# Editing a minibinder against NADPH-dependent 7-cyano-7-deazaguanine reductase

## The starting design and how it sits

The starting design is a 63-residue minibinder that lays two helices against NADPH-dependent 7-cyano-7-deazaguanine reductase from Pseudomonadota.

Target sequence: MKFEQQLGHAPLGKSSEYPEKYDPSLLFPIARQIGRDYLSIQPHPTWVGEDIWRAFEVSWLNQKGKPQIAILTFTIPASSSHIIESKSFKLYLNSFNQEKMEWAELHHRLETDLSHAAGAQISIQREEAATPLAPTTSSPSLPTLNAISIDNLDVECSVYEPTASILKADSSRIVKETLISELLKSNCPVTSQPDWGTVVISYEGPAIDHAALLQYIVSFRGHNGFHEQCVEQIYCDILQQCKPHSLEVHARYTRRGGLDINPRRASPNFTPDSANADYSQRIRTPRQ

Starting binder sequence: SKMRRELNKLRVRIDKLMYKIHELGNAPEELYAELDRMLAEFKEMRPKVRENDAREREREERQ

A model of the two together, with the target as the first chain:
């Protein structure tokens, strides 16, 4: 019996996990509106931002059948109609592994397929060939993140489902600060696998209670939600409970299968600290 | 809140069913009908959860 006759009944086991040829139908788009209908603010606030994916294991073949590899950065605007489910994104990228083509054709197919799935024009940046790692005694260090870590606060945590009412701010103290936590964890709604992230919260407004913020971040540990949805939920909960004058929420998730995701949402009036300007785009954090 | 937890559980069920339909490629009509029911339930629950959350915020502000 031919494979075509069994296509509608083919098992979804190991063969679907390792595609043998280019297949853009592997991409699973998920409408952003479903997650946005869950948010504490309706309609969702005006924001700017993007979801940045970094793929460390992109591969194809040149015309001589020699393997090629690249590190690619994909930028999906927050205004897109859909997100792309991460396992399906990885399977789609793997579908190129045995395809002979030139980079220009690969770039075109990636841009077309991902833009169609996301419902918006995406952009792709190919990292240059590895910079020589010749040791130097005078290499300049990369800019550090000018942020306050809240992770060393000695607080009791007993809530493990997202609870916005934990958040508190002091309206008598207006501050501008950037806070970082490495304790963000949630679970994929499809696979139940943990998603580990570093979250950076930059704001100007009523001083956010740091202990409460840490308890709030920890409350995601029992939550099922996609990366992009969790960042939008954090943004909305902080906006509602703490009423900042400007806000940016940016998460950087630990890579899985050579793929990481970095969602960012900011108020249109947010002005980044110049010391932190490169954090959102270029810096790989220690947990990525 | 209890209502928000139930809404999130429904959202997770919707996500799982959508993924299953995607994996099958030619899913039975019963699964599409179930998805439509769950999407309708989600849309019906959302304003009730919003109202309940607002009442809880007002109660907490008074305390």
């Amino acid at each position: 019996m031919k494979f075509e006759q069994q296509l509608g009944h083919a098992p979804l086991g190991k063969s679907s996990e390792y595609p043998e040829k280019y297949d853009p139908s592997l991409l699973f788009p998920i409408a952003r509106q479903i997650g946005r209908d869950y948010l504490s603010i309706q309609p969702h606030p005006t924001w700017v931002g993007e979801d940045i994916w970094r793929a460390f294991e992109v591969s194809w073949l040149n015309q001589k059948g020699k393997p090629q590899i690249a590190i690619l950065t994909f930028t999906i605007p927050a205004s897109s109609s859909h997100i792309i489910e991460s396992k399906s994104f990885k399977l789609y990228l793997n579908s190129f592994n045995q395809e002979k083509m030139e980079w220009a054709e690969l770039h075109h197919r990636l841009e077309t397929d991902l833009s169609h799935a996301a419902g918006a024009q995406i952009s792709i940046q190919r990292e240059e060939a590895a910079t020589p790692l010749a040791p130097t005694t005078s290499s300049p260090s990369l800019p550090t993140l000018n942020a306050i870590s809240i992770d060393n606060l000695d607080v009791e945590c007993s809530v493990y489902e997202p609870t916005a009412s934990i958040l508190k701010a002091d309206s008598s103290r207006i501050v501008k600060e950037t806070l970082i936590s490495e304790l963000l964890k949630s679970n994929c709604p499809v696979t139940s696998q943990p998603d580990w992230g570093t979250v950076v919260i930059s704001y100007e407004g009523p001083a956010i209670d740091h202990a409460a913020l840490l308890q709030y971040i920890v409350s995601f540990r029992g939550h099922n939600g996609f990366h992009e949805q969790c960042v939008e939920q954090i943004y909305c909960d902080i906006l509602q409970q703490c009423k900042p004058h400007s806000l940016e929420v940016h998460a950087r998730y630990t890579r899985r299968g050579g793929l990481d995701i970095n969602p960012r949402r900011a108020s249109p009036n947010f002005t980044p600290d110049s010391a932190n300007a490169d954090y959102s785009q270029r810096i790989r954090t220690p947990r990525q | 809140s209890k209502m928000r937890r139930e809404l999130n559980k429904l959202r997770v069920r919707i996500d799982k069913l959508m993924y299953k339909i995607h994996e099958l490629g030619n899913a039975p009509e019963e699964l599409y009908a179930e998805l439509d029911r769950m999407l309708a339930e989600f849309k019906e629950m959302r304003p009730k959860v919003r109202e309940n959350d607002a009442r809880e915020r007002e109660r907490e502000e008074r305390q």

Helix 1 supplies most of the interface. Binder Arg4, Leu7, Asn8 and Arg11 gather around target Tyr38, while binder Arg5 forms a salt bridge with target Glu161. Further along, binder Val12, Asp15 and Lys16 meet target Pro189, and binder Met18, Tyr19 and His22 lie against target Phe28. From helix 2, binder Phe42 and Arg46 touch target Asp37, and binder Arg50 and Arg57 reach target Gln42 and Gln240, respectively.

Every structure here, like every gain, loss or unchanged result, is computed rather than measured. Each round edits the working design, meaning the best binder so far, and is compared with it.

## The contact faces of the two helices

Round 1 applies p.Lys43Leu + p.Arg50Ala + p.Arg57Ser to helix 2. Binder Lys43 has no lasting target contact, Arg50 rests on target Gln42, and Arg57 lies against and hydrogen-bonds to target Gln240. The predicted effect is strongly negative, and the binder cannot be placed reliably. Alanine and serine may be too short to reach the arginines' polar partners, though no single edit can be blamed.

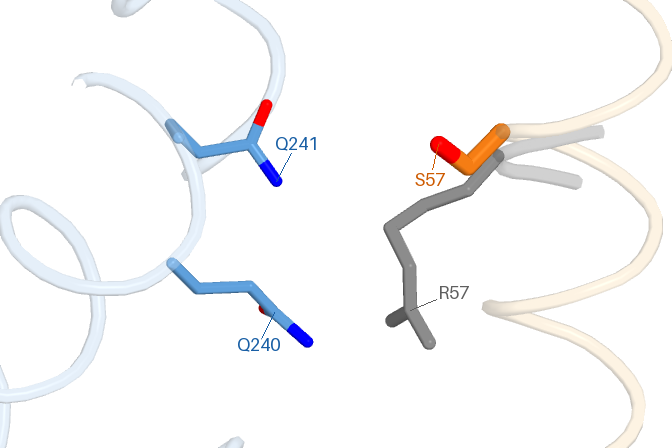
Binder p.Arg57Ser beside target Gln240 and Gln241, with the old side chain in gray, the new one in orange and target residues in blue. These views use one predicted model apiece and draw its polar contacts as dashes; the discussion ignores those that don't recur across predictions.

Round 2 makes p.Leu7Met + p.Val12Tyr + p.Tyr19Phe on helix 1. Binder Leu7 touches target Tyr38, Val12 touches target Pro189 and Asn224, and Tyr19 touches target Phe28 and Val190. The combination has a large negative predicted effect and yields no dependable pose. A tyrosine ring might crowd the space that valine fills, but the more flexible methionine or the missing hydroxyl at position 19 could also matter.

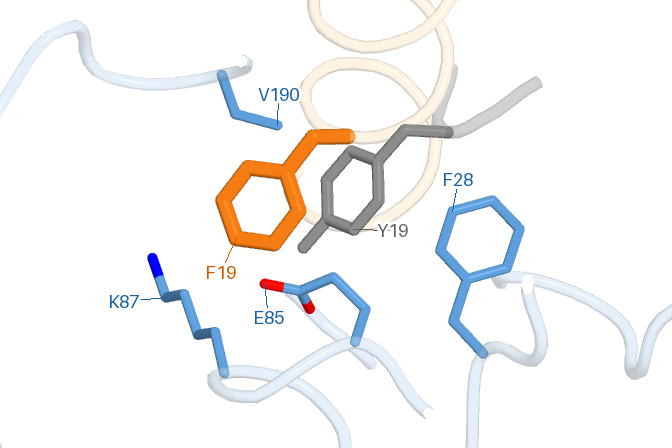
Binder p.Tyr19Phe with target Phe28, Glu85, Lys87 and Val190.

Round 3 tests p.Asn8His alone, replacing a side chain that leans on target Tyr38. The predicted effect is sharply negative. The binder's placement becomes uncertain, so there are no new contacts to read. Possibly the larger, rigid ring is hard to accommodate with the rest of this interface as it stands.

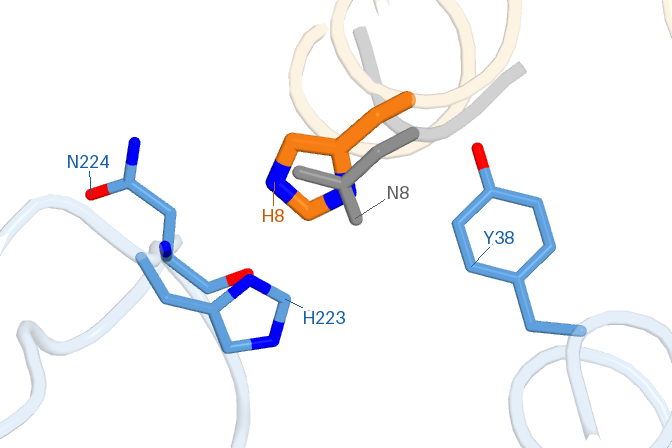
Binder p.Asn8His near target Tyr38, His223 and Asn224.

In round 4, p.Leu24Asp changes a residue late in helix 1 that makes no regular contact with the target. Its predicted effect is negative. The aspartate finds no partner either, and binder Val12 loses touch with target Pro189. The cause is probably indirect, since aspartate favors helices less than leucine does and adds a charge.

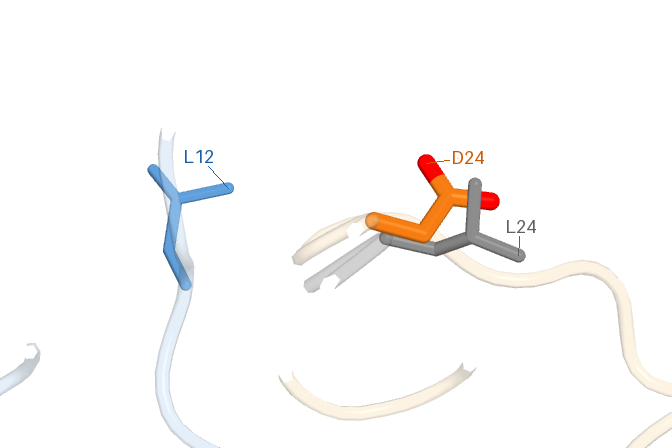
Binder p.Leu24Asp with target Leu12.

Round 5 combines p.Asn8Gln + p.Leu24Glu + p.Ala33Gln. Of the old binder residues, only Asn8 has a consistent partner, target Tyr38. A strongly negative effect is predicted. Binder Gln8 hydrogen-bonds to target His223, but the pose shifts: binder Arg11 loses its bond to the backbone of target Asn224, Val12 leaves target Pro189, and Arg57 loses its bond to target Gln240. The new hydrogen bond apparently cannot make up for this wider disturbance.

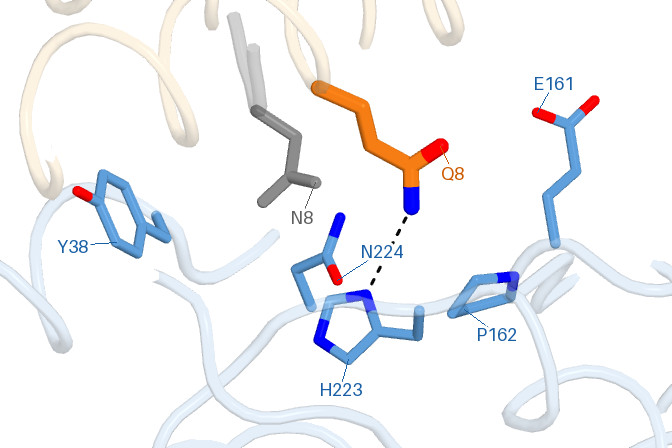
Binder p.Asn8Gln among target Tyr38, Glu161, His223 and Asn224.

## Helix 1 along target Tyr38, Pro189 and Phe28

Round 6 introduces p.Leu7Trp + p.Tyr19Lys + p.Glu23Tyr. Binder Leu7 sits on target Tyr38, Tyr19 spans target Phe28 and Val190, and binder Glu23 has no settled partner. The predicted effect is heavily negative, with no trustworthy placement. Lysine may suit that nonpolar patch poorly, and tryptophan may be too bulky at position 7, but their contributions cannot be separated.

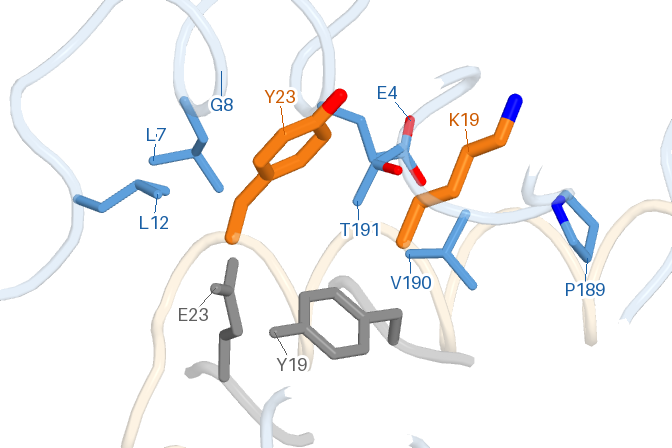
Binder p.Tyr19Lys + p.Glu23Tyr with target residues including Glu4, Leu7, Pro189 and Val190.

Round 7 tries p.Asn8His + p.Asp15Pro + p.Lys16Tyr. Binder Asn8 meets target Tyr38, Asp15 meets target Pro189 and Phe226, and Lys16 also meets target Pro189. Together the edits have a strongly negative predicted effect, and no clear pose emerges. Proline is a plausible liability in mid-helix because it lacks the backbone hydrogen-bond donor, although the histidine edit alone already causes a large loss.

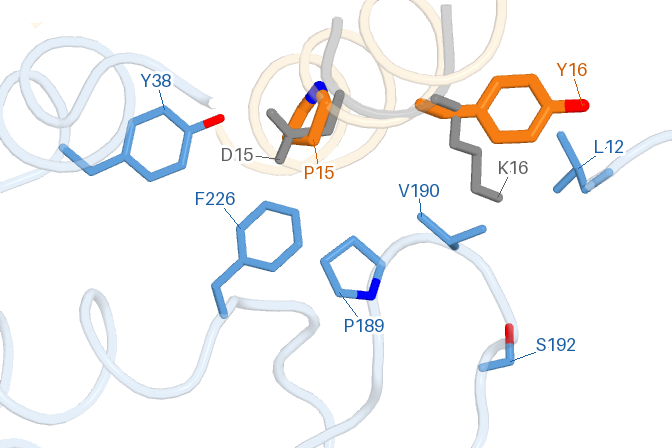
Binder p.Asp15Pro + p.Lys16Tyr near target Pro189, Val190, Ser192 and Phe226.

Round 8 is the single edit p.Arg11Met. Binder Arg11 lies across target Ile34 and Tyr38 and hydrogen-bonds to target Gln229 and the backbone of target Asn224. The predicted effect is negative by a wide margin, leaving the binder's position unresolved. Methionine cannot replace those hydrogen bonds, which suggests that this working design depends on them for anchoring.

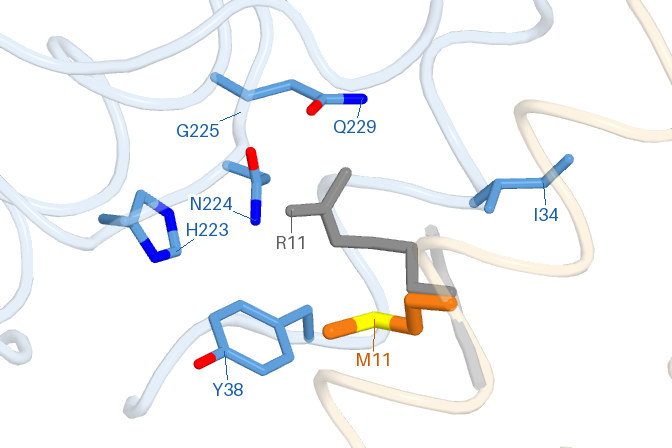
Binder p.Arg11Met, laid onto the earlier design's pose, with target Ile34, Tyr38, Asn224 and Gln229.

Round 9 brings together p.Asn8His + p.Asp15Tyr + p.Met18Gln. Binder Asn8 touches target Tyr38, Asp15 touches target Pro189 and Phe226, and Met18 touches target Phe28 and Ile34. The predicted effect is strongly positive, and all three edits enter the working design.

Binder His8 stays against target Tyr38 and hydrogen-bonds to target His223 and the backbone of target Asn224. Binder Tyr15 settles among target Ile30, Ile34, Pro189 and Phe226 and hydrogen-bonds to target Gln229, while binder Gln18 keeps only target Phe28. On helix 2, binder Leu39 and Phe42 now reach target Ile34. Binder Arg11 gives up its bond to target Asn224, and binder Val12 parts from target Pro189 and Asn224.

Tyrosine plausibly suits this largely nonpolar pocket better than a short, charged aspartate, with its ring filling space and its hydroxyl available for bonding. No edit is isolated here, however. Since p.Asn8His is harmful alone, its value seems to depend on the accompanying changes.

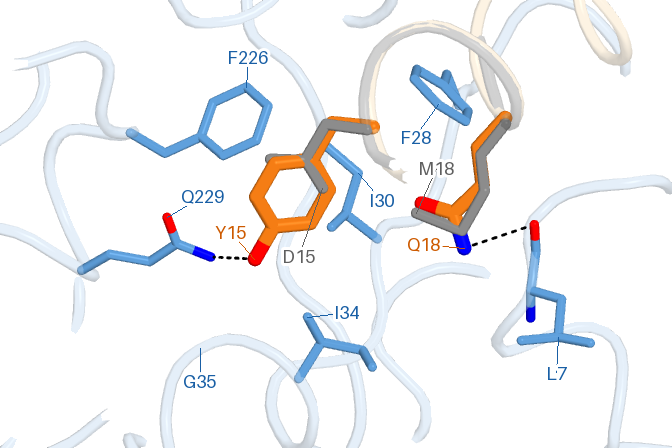
Binder p.Asp15Tyr + p.Met18Gln with target Phe28, Ile30, Ile34, Phe226 and Gln229.

## Helix 2 and the connecting loop

Round 10 makes p.Ala33Glu at a helix 2 position with no steady partner on the target. The predicted effect is neutral, and the edit is not kept. Glutamate makes no lasting contact either, probably because the site is too far from the target.

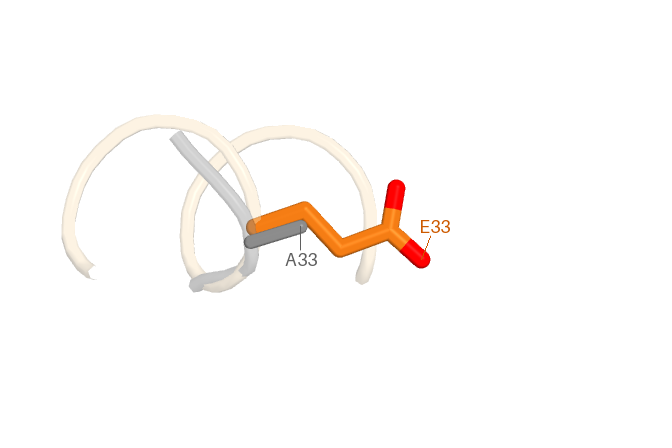
Binder p.Ala33Glu, with no target residue close enough to draw.

Round 11 applies p.Lys16Val + p.Leu35Met + p.Phe42Val. Binder Lys16 only grazes target Pro189 and Val190, binder Leu35 has no regular target contact, and binder Phe42 rests on target Ile34 and Asp37. The result is a large negative predicted effect, without a reliable pose. Removing the aromatic ring may leave a gap, and valine is a weak helix former at either site, but the responsible edit is unknown.

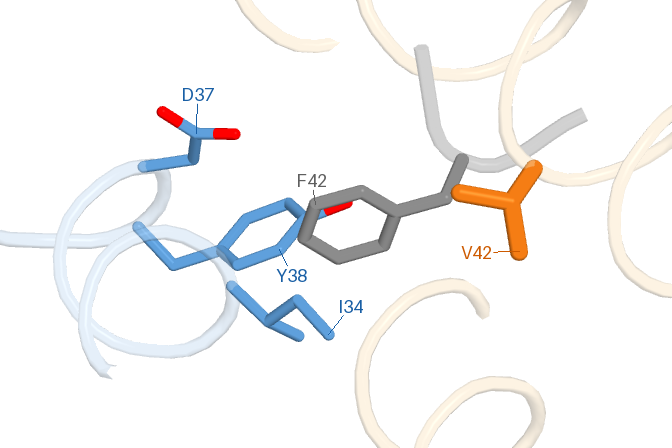
Binder p.Phe42Val beside target Ile34, Asp37 and Tyr38.

In round 12, p.Gly25Pro alters a loop residue that does not consistently touch the target. The predicted effect is essentially nil, so glycine stays. Proline gains no contact, and the loop appears to tolerate its stiffer backbone.

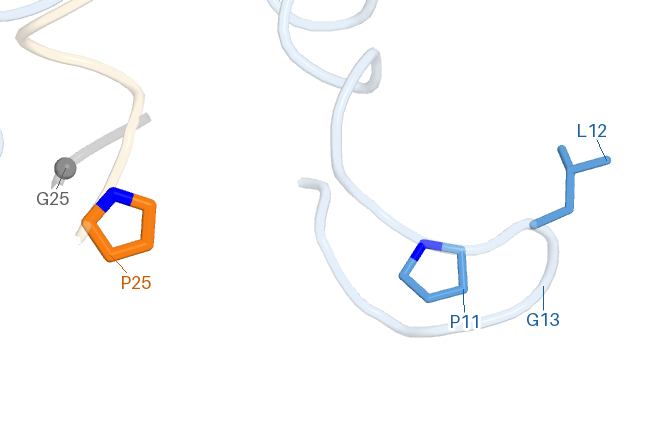
Binder p.Gly25Pro with target Pro11, Leu12 and Gly13.

## The patch around target Ile34 and outlying positions

Round 13 returns to p.Arg11Met. In the current working design, binder Arg11 lies on target Ile34 and Tyr38 and hydrogen-bonds to target Gln229. This time the predicted effect is positive, and the edit is carried forward.

Binder Met11 retains the contacts with target Ile34 and Tyr38 without the hydrogen bond. Binder His8 now also presses against target Asn224, and binder Phe42 regains target Tyr38. The contrast with round 8 likely arises because binder His8 and Tyr15 now bond to target Asn224 and Gln229, the arginine's original partners. With that polar role covered, a flexible, uncharged side chain may fit the nonpolar surface better.

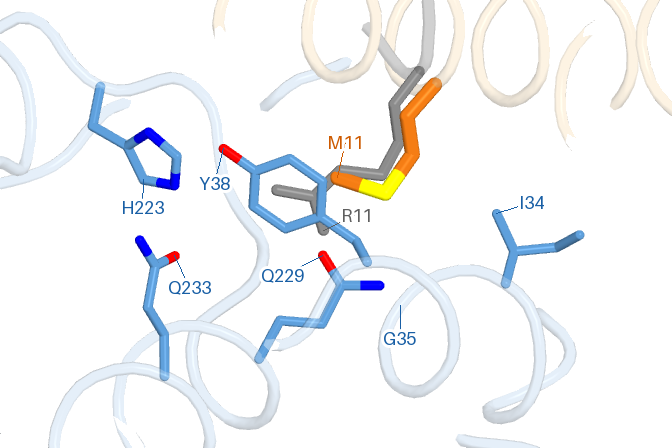
Binder p.Arg11Met among target Ile34, Gly35, Tyr38 and Gln229.

Round 14 tests p.Tyr15His + p.Tyr19Gln + p.Glu60Leu. Binder Tyr15 fills its pocket and hydrogen-bonds to target Gln229 and the backbone of target Gly35. Binder Tyr19 covers target Phe28 and Val190, and binder Glu60 just brushes target Ser165. The predicted effect is about neutral, and the edits are not adopted.

Binder His15 keeps target Ile34, Pro189, Phe226 and the Gln229 bond, but not target Ile30 or Gly35. Binder Gln19 and Leu60 keep their predecessors' contacts, while binder Phe42 loses target Ile34. A smaller polar ring seems able to do much of the tyrosine's job at position 15, although the edits could be offsetting one another.

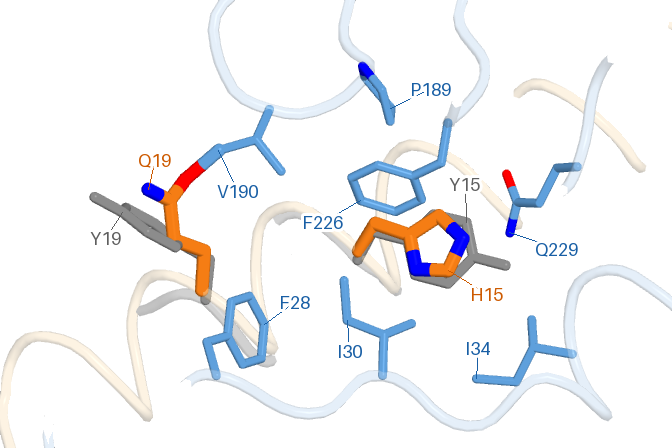
Binder p.Tyr15His + p.Tyr19Gln with target Phe28, Ile34, Pro189, Val190, Phe226 and Gln229.

Round 15 repeats p.Ala33Glu, where the alanine still lacks a target partner. Again the predicted effect is neutral, and alanine remains. Glutamate stays out of the interface, and a new contact between binder His22 and target Leu26 brings no evident benefit.

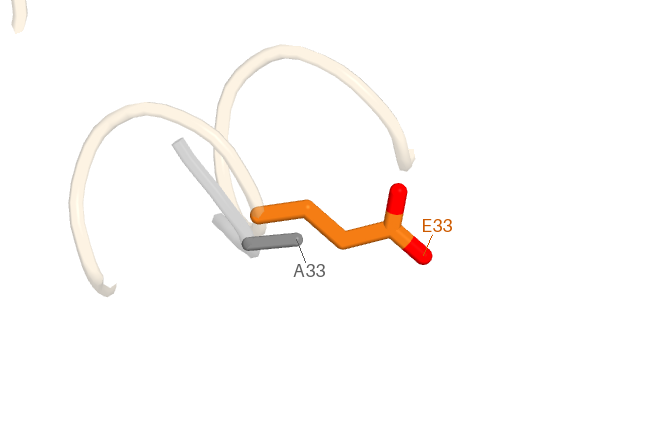
Binder p.Ala33Glu, with no target residue within drawing distance.

Round 16 combines p.Met11Arg + p.Leu24Glu + p.Arg46Met. Binder Met11 sits on target Ile34 and Tyr38, binder Leu24 has no stable target contact, and binder Arg46 touches target Asp37. A negative effect is predicted. Binder Arg11 meets target Ile34, Gly35 and Tyr38, binder Glu24 skims target Lys2 and Gln6, and binder Met46 meets target Asp37 and Tyr38. The pose shifts, removing the packing of binder His8, Tyr15 and Phe42 against target Asn224, Ile34 and Tyr38, respectively. This fits the preference for methionine in round 13, though the other edits may contribute.

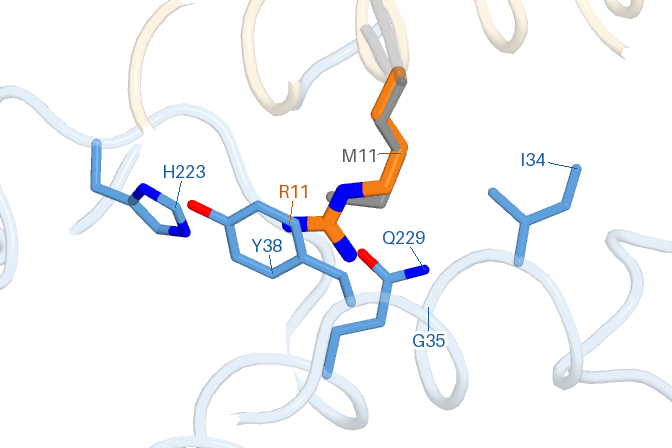
Binder p.Met11Arg beside target Ile34, Gly35, Tyr38 and Gln229.

Round 17 makes p.Arg4Gln + p.Phe42Lys + p.Arg50Lys. Binder Arg4 lies against target Tyr38 and bonds to its backbone, Phe42 covers target Ile34, Asp37 and Tyr38, and Arg50 touches target Gln42. The predicted effect is strongly negative. Binder Lys42 forms a salt bridge with target Asp37, and Lys50 bonds to the backbone of target Gln42. However, target Tyr38 loses binder position 42 and is scarcely reached by binder Gln4, while binder Met11 leaves target Ile34. The new polar links probably cannot repay the lost packing.

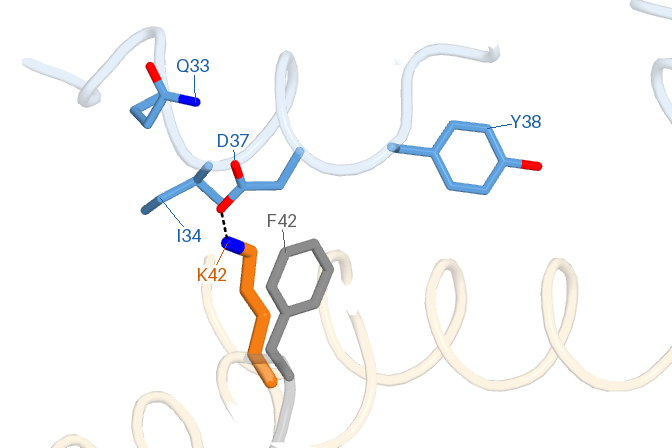
Binder p.Phe42Lys with target Gln33, Ile34, Asp37 and Tyr38.

## The whole interface

The best design overall comes from round 13 and carries p.Asn8His + p.Arg11Met + p.Asp15Tyr + p.Met18Gln. Relative to the start, the predicted effect is strongly positive, and the interface is modelled with confidence.

Final binder sequence: SKMRRELHKLMVRIYKLQYKIHELGNAPEELYAELDRMLAEFKEMRPKVRENDAREREREERQ

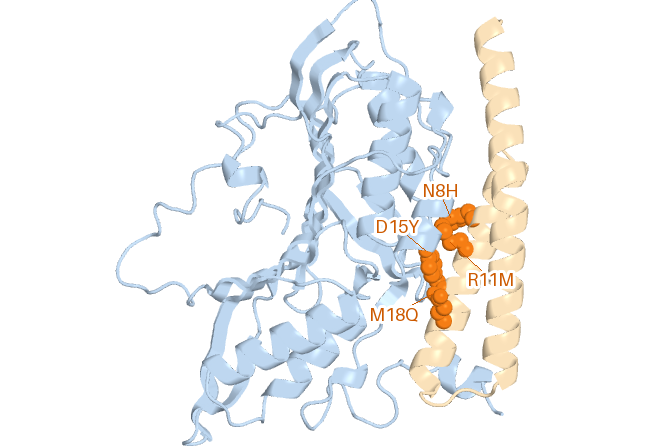
The final complex, with the target in pale blue, the binder in pale orange and side chains that differ from the start as orange spheres.

The predictions favor a binder that covers target Ile34 and Tyr38, here with Leu7, Met11, Leu39 and Phe42, flanked by Arg4. They also favor a ring that can hydrogen-bond at binder position 15, lying against target Pro189 and Phe226 and reaching target Gln229. Tyrosine serves there, and histidine does comparably in one combination. Binder His8 supplies bonds to target His223 and Asn224, but both it and Met11 fare well only alongside the other round 9 edits.

Around this core, the favored design keeps binder Gln18, Tyr19 and His22 over target Phe28, and long, polar arginines at binder positions 5, 46, 50 and 57, although none is tested alone. Binder positions 25 and 33 tolerate the edits tried. The predictions argue against an acidic residue at position 24 and against removing a polar anchor before another residue covers its partners. Less directly, the combined edits warn against proline within helix 1, much bulkier residues at positions 7 and 12, shortening Arg50 and Arg57, and trading packing around target Tyr38 for a salt bridge.